How does a binder grip a surface that mixes aromatic rings, which favor burial, with acidic side chains and backbone groups, which need polar partners when they lose water? This site on the bleomycin resistance protein, built from strands and loops, poses that problem to a nanobody.

Target sequence: MPKLGAITPILRIFDIAKAHEFYLGFLGFEVRFEHRFDDNAPLYTGIARDGCELHLSEHHGDGSPGSHIRIAVADIAALHRELIGKKYRFARPGLEETPWRTKEVTVGDPFGNRLTFYEDMPAPTVTDPA

Starting nanobody: QVQLQESGGGLVQAGGSLRLSCAASGFTLPRNAMGWYRQAPGKEREFVAAIYFQGSTYYADSVKGRFTISRDNAKNTVYLQMNSLKPEDTAVYYCAASEEINDKFKKYWGQGTQVTVSS

Co-folded model of the target and the binder:
Amino acid sequence: MPKLGAITPILRIFDIAKAHEFYLGFLGFEVRFEHRFDDNAPLYTGIARDGCELHLSEHHGDGSPGSHIRIAVADIAALHRELIGKKYRFARPGLEETPWRTKEVTVGDPFGNRLTFYEDMPAPTVTDPA
Amino acid sequence: QVQLQESGGGLVQAGGSLRLSCAASGFTLPRNAMGWYRQAPGKEREFVAAIYFQGSTYYADSVKGRFTISRDNAKNTVYLQMNSLKPEDTAVYYCAASEEINDKFKKYWGQGTQVTVSS
Repeated sequence: MPKLGAITPILRIFDIAKAHEFYLGFLGFEVRFEHRFDDNAPLYTGIARDGCELHLSEHHGDGSPGSHIRIAVADIAALHRELIGKKYRFARPGLEETPWRTKEVTVGDPFGNRLTFYEDMPAPTVTDPA
Repeated sequence: QVQLQESGGGLVQAGGSLRLSCAASGFTLPRNAMGWYRQAPGKEREFVAAIYFQGSTYYADSVKGRFTISRDNAKNTVYLQMNSLKPEDTAVYYCAASEEINDKFKKYWGQGTQVTVSS
């Protein structure tokens, strides 16, 4: 019986320096690999932080700008404090609670992609059995 | 060590088709790219097409729409389907593979296969 596993999103990028500033410098990802077949060929790169792996691609065929991904986080408040403390000049994200009971931090990269880091809130305690 | 073996070259009339194959072995990492370069007599080797491990392709402008690169990962083999061949496509075609190891970019080359397009 086949089982689906973790996903690796491929996000479209257009500028390697800006991608490194945002994903490595601001979000704390580390490069796993960088690959360019020829001097003029598009870059394809893998980055990771903890158990979260993303691919970034200059290949126009790998996707369109405007992708939105959601990433589960253990301790979203600590991540929020980390991101605010870095004082990244193009973003100061807020920590928001949603009506569907998550805490979330959303950031936009320079290329139109959005990343929402979220943590589920605990279920309410039932104090009066119906 | 990565080793590359091309096949499928030959003589074909203009407008015809050929399919080149390149079997690879010895990759040290699972993520790699394969592709084709060509060299006509008296000219520098030029890029033709590449396919990345995730399936992305990239073509030189002179072959877009006529050539298609594909890869069979189970056989570790890359193919170049060449359609609507022109005399200008006459060259030795070299399979190439690329692998980033320890922050260094390393490229490997096959021995080449001759493609001759007669008018």

Numbering runs sequentially along each chain rather than by an antibody convention, and CDR1 to CDR3 are the nanobody's binding loops. Every structure and outcome here is predicted, and none is measured. Each trial mutates the incumbent, the best design so far, and is compared with it.

What happens when binder Glu100, in CDR3, is mutated to Lys?

The variant ranks higher and becomes the incumbent. Glu100 lies against target Glu34 and hydrogen-bonds to its backbone, whereas Lys100 rests on target Phe33. Separating two negative charges plausibly helps, though other contacts shift too: binder Tyr37, for example, gains a hydrogen bond to the backbone of target Phe37.

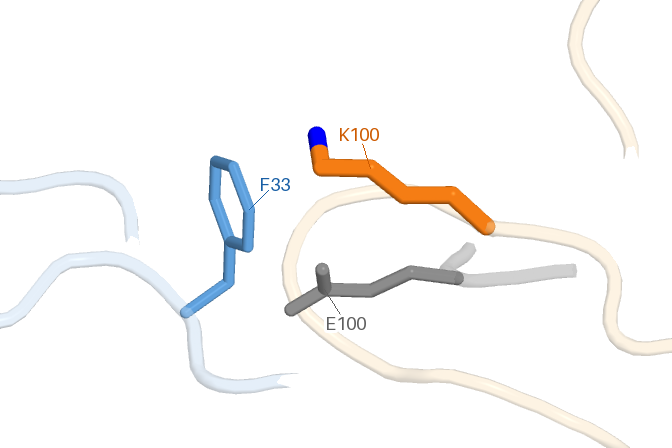
Glu100 to Lys near target Phe33, with the old binder overlaid on the new pose, the old side chain gray, the new orange and the target blue. Each close-up shows one of several predicted models, with close polar atoms joined by dashes; the discussion ignores those that don't recur across predictions.

What does Ala97 to Asp do in CDR3?

It ranks far lower. Ala97 only grazes target Phe37, and the mutant has no reliably predicted binding position. A charge may be costly so near that ring, or may disturb the binder's own loop.

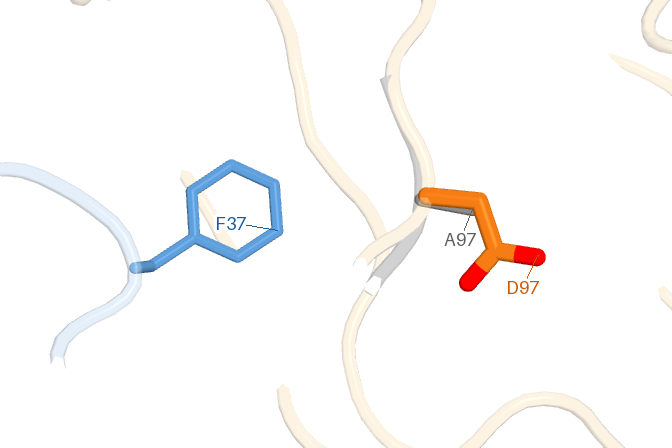
Ala97 to Asp beside target Phe37, overlaid on the incumbent's pose.

How does the framework mutation Tyr58 to Leu fare?

The modelled interaction gets weaker. Tyr58 lies along target Asn40, Ala41 and Pro42 and hydrogen-bonds to the Asn40 backbone. Leucine, shorter and without a hydroxyl, reaches only Pro42, which probably loosens the hold on this loop.

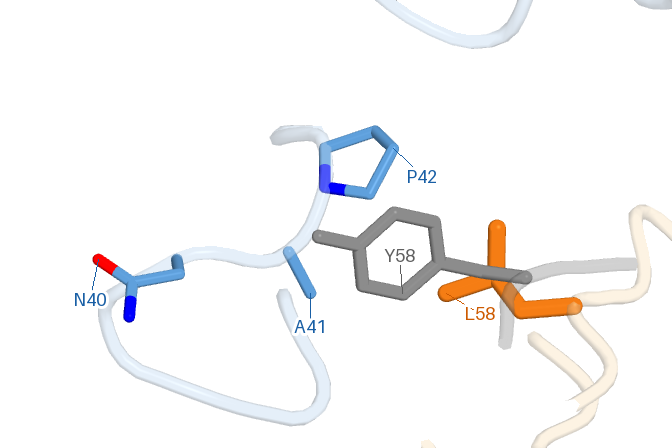
Tyr58 to Leu with target Asn40, Ala41 and Pro42.

What about Tyr58 to Arg together with Asp103 to Ser in CDR3?

This pair is far inferior by the score. In the incumbent, Tyr58 holds the target's Asn40 loop and Asp103 meets target Arg32. No trustworthy complex emerges for the variant, and the blame cannot be divided between the mutations.

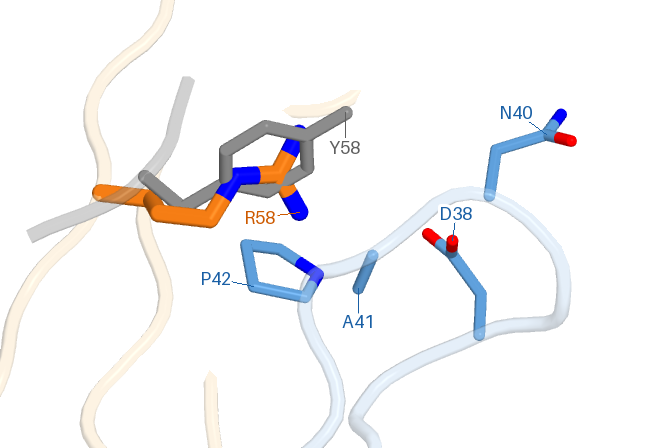
Tyr58 to Arg with target Asp38, Asn40, Ala41 and Pro42.

What follows from Tyr52 to Phe in CDR2?

The design ranks far lower. Tyr52 touches target His35, Phe37 and His59 and hydrogen-bonds to the Phe37 backbone. Phenylalanine lacks only the hydroxyl, yet the binder's placement becomes uncertain, suggesting that this polar tip matters.

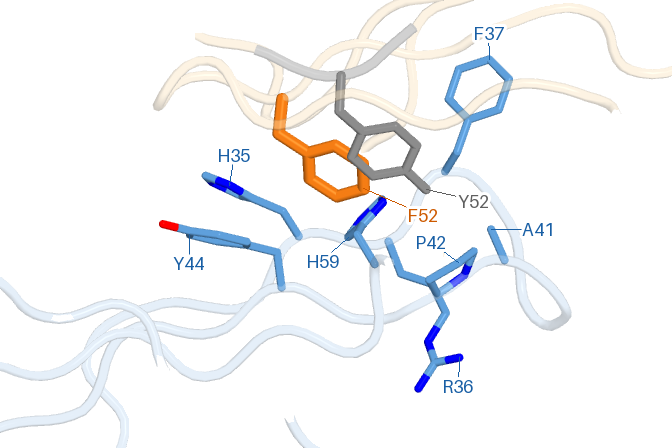
Tyr52 to Phe among target residues including His35, Phe37, Tyr44 and His59.

How do Gly35 to Ser in CDR1 and Phe105 to Leu in CDR3 combine?

Together they make the modelled interaction much weaker. Gly35 brushes target Phe37, while Phe105 sits against target Phe33 and His35. Crowding or lost ring contact could be responsible, but there is no dependable pose to inspect.

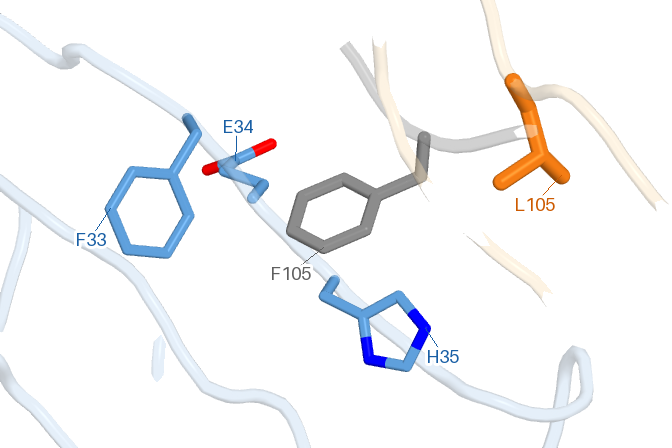
Phe105 to Leu with target Phe33, Glu34 and His35, overlaid on the incumbent's pose.

Where do Ala96 to Leu and Ser98 to Tyr, both in CDR3, leave the design?

It ranks far below the incumbent. Both original side chains are small and fit against target Phe37, and Ser98 also hydrogen-bonds to target His35. The variant cannot be placed with confidence, perhaps because the larger pair lacks room.

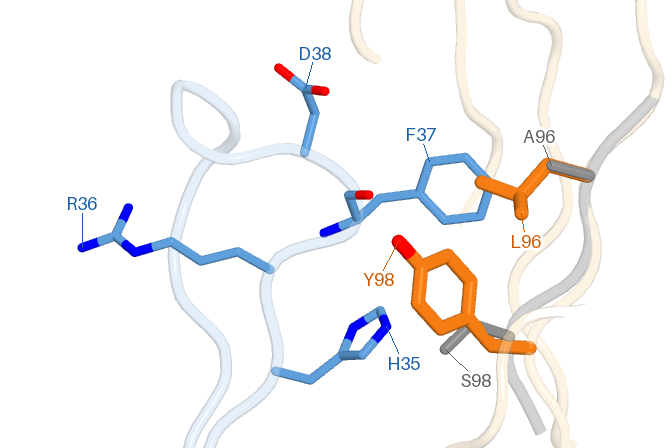
Ala96 to Leu and Ser98 to Tyr with target His35 through Asp38, overlaid on the incumbent's pose.

What comes of Gln54 to His in CDR2 with Ala96 to Met?

The result is inferior by the score. His54 keeps glutamine's hydrogen bond to target Asp62 but now leans on target Tyr44, and Met96, like alanine, contacts target Phe37. Binder Lys100 gains a salt bridge to target Glu34, while binder Tyr37 loses its bond to the Phe37 backbone. That trade may be unfavorable, though neither mutation is isolated.

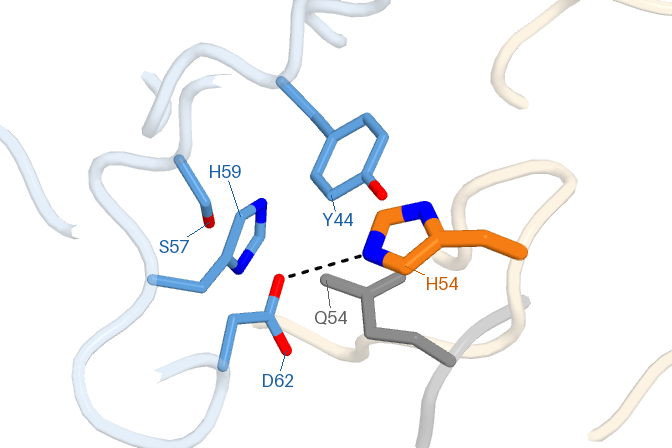
Gln54 to His with target Tyr44, Ser57, His59 and Asp62.

What is the effect of Gly35 to Leu with Phe105 to Gln?

The modelled interaction gets much weaker, and no convincing pose remains. Leucine adds bulk where glycine skims target Phe37, and glutamine replaces the ring lying on target Phe33 and His35 with a polar amide. Either could spoil the fit.

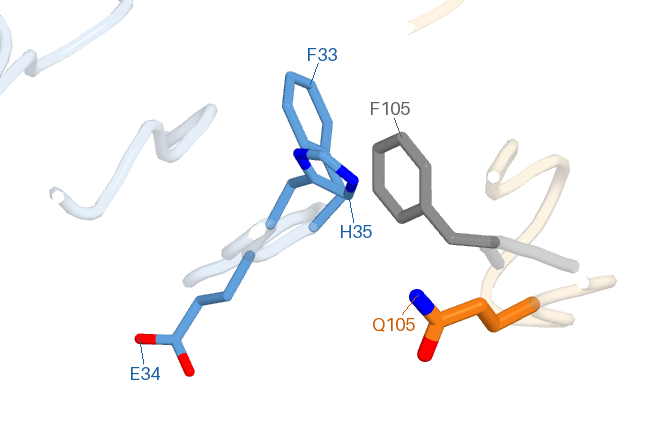
Phe105 to Gln with target Phe33, Glu34 and His35, overlaid on the incumbent's pose.

How does the design respond to Ala97 to Trp plus Ser98 to Trp?

It ranks far lower, without a settled binding position. The large indole rings replace small side chains near target Phe37 and remove the hydroxyl that bonds to target His35, so crowding is a reasonable guess.

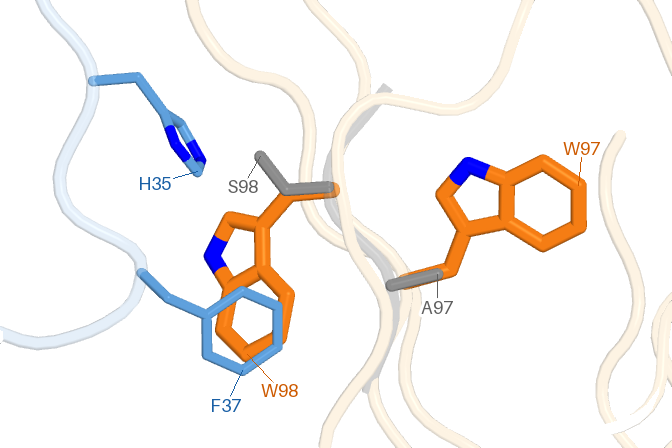
Ala97 to Trp and Ser98 to Trp with target His35 and Phe37, overlaid on the incumbent's pose.

And Gly35 to Gln with Ser98 to Arg?

By the score, this variant is far inferior, and its pose is unreliable. Long polar side chains may not fit where glycine and serine approach target Phe37, and arginine may be a poor partner for target His35.

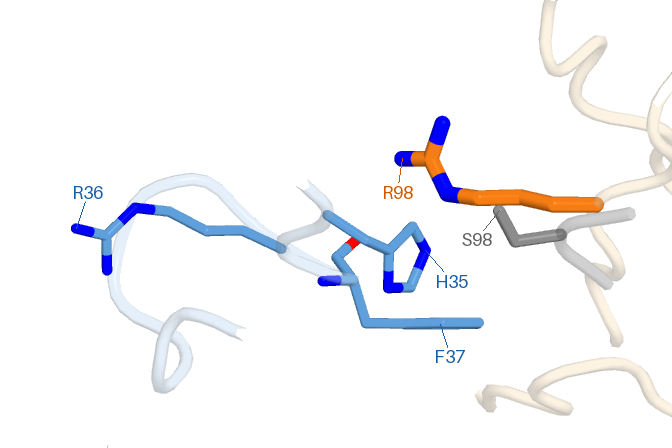
Ser98 to Arg with target His35, Arg36 and Phe37, overlaid on the incumbent's pose.

What does a trial of Tyr58 to Phe show?

The modelled interaction becomes much weaker, with no credible pose. Phenylalanine cannot make tyrosine's hydrogen bond to the target Asn40 backbone, which points to the hydroxyl. The contacts do not explain why leucine, also lacking it, costs less.

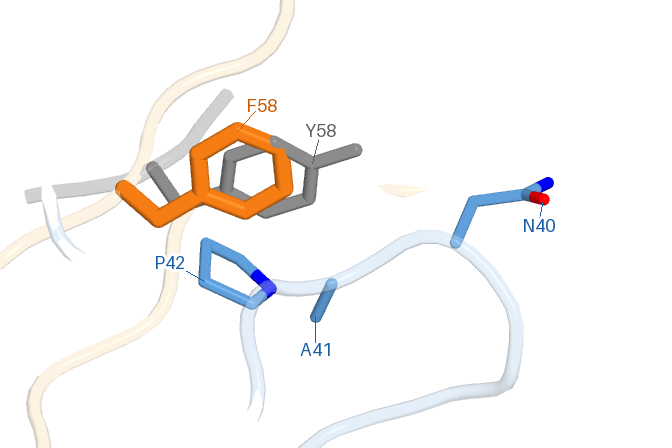
Tyr58 to Phe with target Asn40, Ala41 and Pro42.

How do Gln54 to Arg and Asp103 to Glu fare together?

They rank far lower. Gln54 bonds to target Asp62 and Asp103 touches target Arg32, so both replacements look complementary in charge. Both are also longer, which may upset the geometry, but the predicted complex is too uncertain to tell.

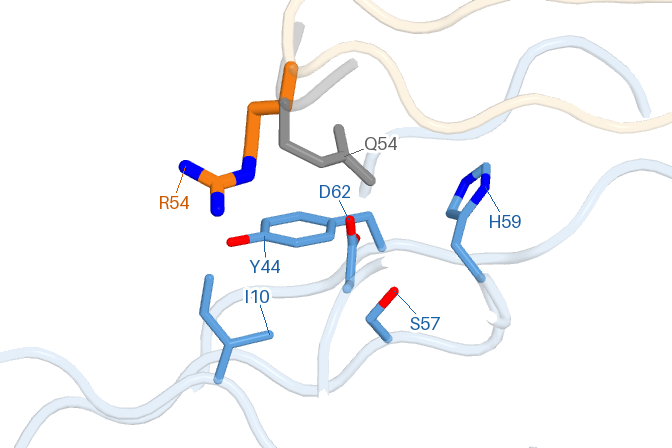
Gln54 to Arg with target residues including Tyr44, His59 and Asp62.

What happens with Met34 to Val in CDR1 and Lys107 to Leu in CDR3?

The pair is far inferior by the score. Binder position 34 makes only glancing contact with target Phe37 either way. Lys107 hydrogen-bonds to that residue's backbone, which a leucine side chain cannot do, and contacts with target Phe33, His35 and Asp38 drop away elsewhere. The lost bond is a likely contributor, although valine could also alter the binder's core.

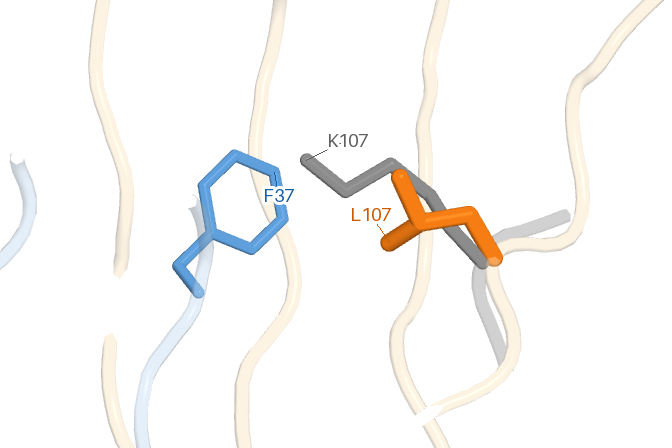
Lys107 to Leu beside target Phe37, with the old binder overlaid on the new pose.

What about Gln54 to Thr with Ser98 to Asp?

This design ranks higher, and both mutations join Lys100 in the incumbent. Thr54 preserves the hydrogen bond to target Asp62, while Asp98 preserves the bond to target His35 and the contact with Phe37. Compact polar groups seem to suit both places, but the unchanged contacts do not explain the gain or assign it to either mutation.

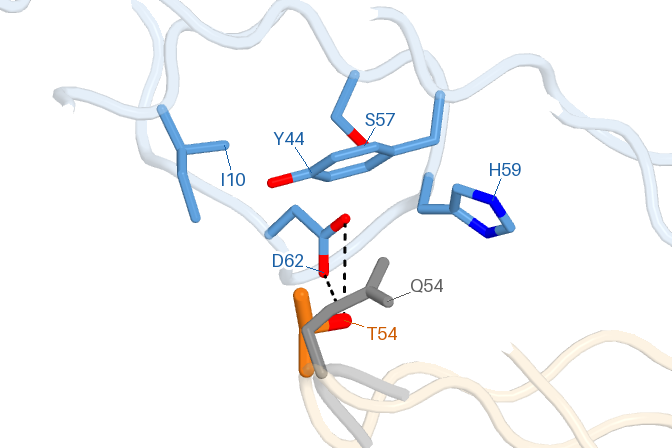
Gln54 to Thr with target residues including Tyr44, His59 and Asp62.

What do Pro30 to Ser and Asn32 to Phe do in CDR1?

The modelled interaction gets stronger, and both are kept. Neither proline nor serine at binder position 30 touches the target consistently. Asn32 hydrogen-bonds to target His35, whereas Phe32 gives up that bond and nestles against target Phe33, His35 and Tyr44. Broader aromatic contact plausibly repays the loss, though Ser30 may contribute through loop shape.

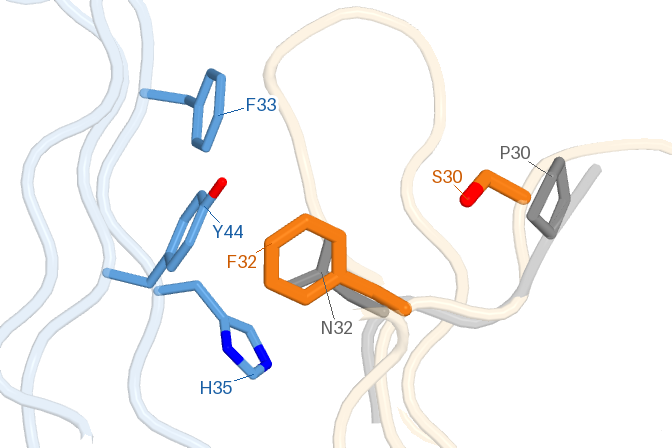
Pro30 to Ser and Asn32 to Phe with target Phe33, His35 and Tyr44.

Which design ranks highest overall?

The one carrying Ser30, Phe32, Thr54, Asp98 and Lys100 does. It ranks far higher than the start and has a confidently predicted interface.

Its sequence: QVQLQESGGGLVQAGGSLRLSCAASGFTLSRFAMGWYRQAPGKEREFVAAIYFTGSTYYADSVKGRFTISRDNAKNTVYLQMNSLKPEDTAVYYCAADEKINDKFKKYWGQGTQVTVSS

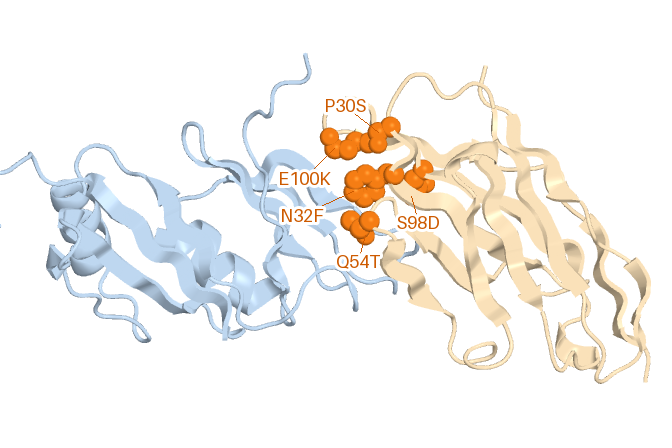
The whole complex, with the target pale blue, the binder pale orange and side chains that differ from the start as orange spheres.

What does this target want from a binder?

The predictions favor a close enclosure of target Phe37, formed by binder Ala33, Ala50 and Ala96 and the rings of Tyr37, Phe47 and Tyr52. They also favor hydrogen bonds to that target loop's backbone from binder Tyr37, Tyr58 and Lys107. Tyrosine is preferred to phenylalanine at 52 and 58, although Tyr52's backbone bond is not evident in the best design.

Around this center, the favored binder sets aromatic rings at 32 and 105 against target Phe33 and His35. It offers short polar side chains at 54 and 56 to target Asp62, a compact hydrogen-bond partner at 98 to His35, and aspartate at 103 to Arg32, with lysine rather than glutamate at 100.

The predictions disfavor aspartate at binder position 97. On the less certain evidence of paired mutations, they also argue against enlarging Gly35, placing bulky residues at 97 or 98, and giving up Phe105 or Lys107.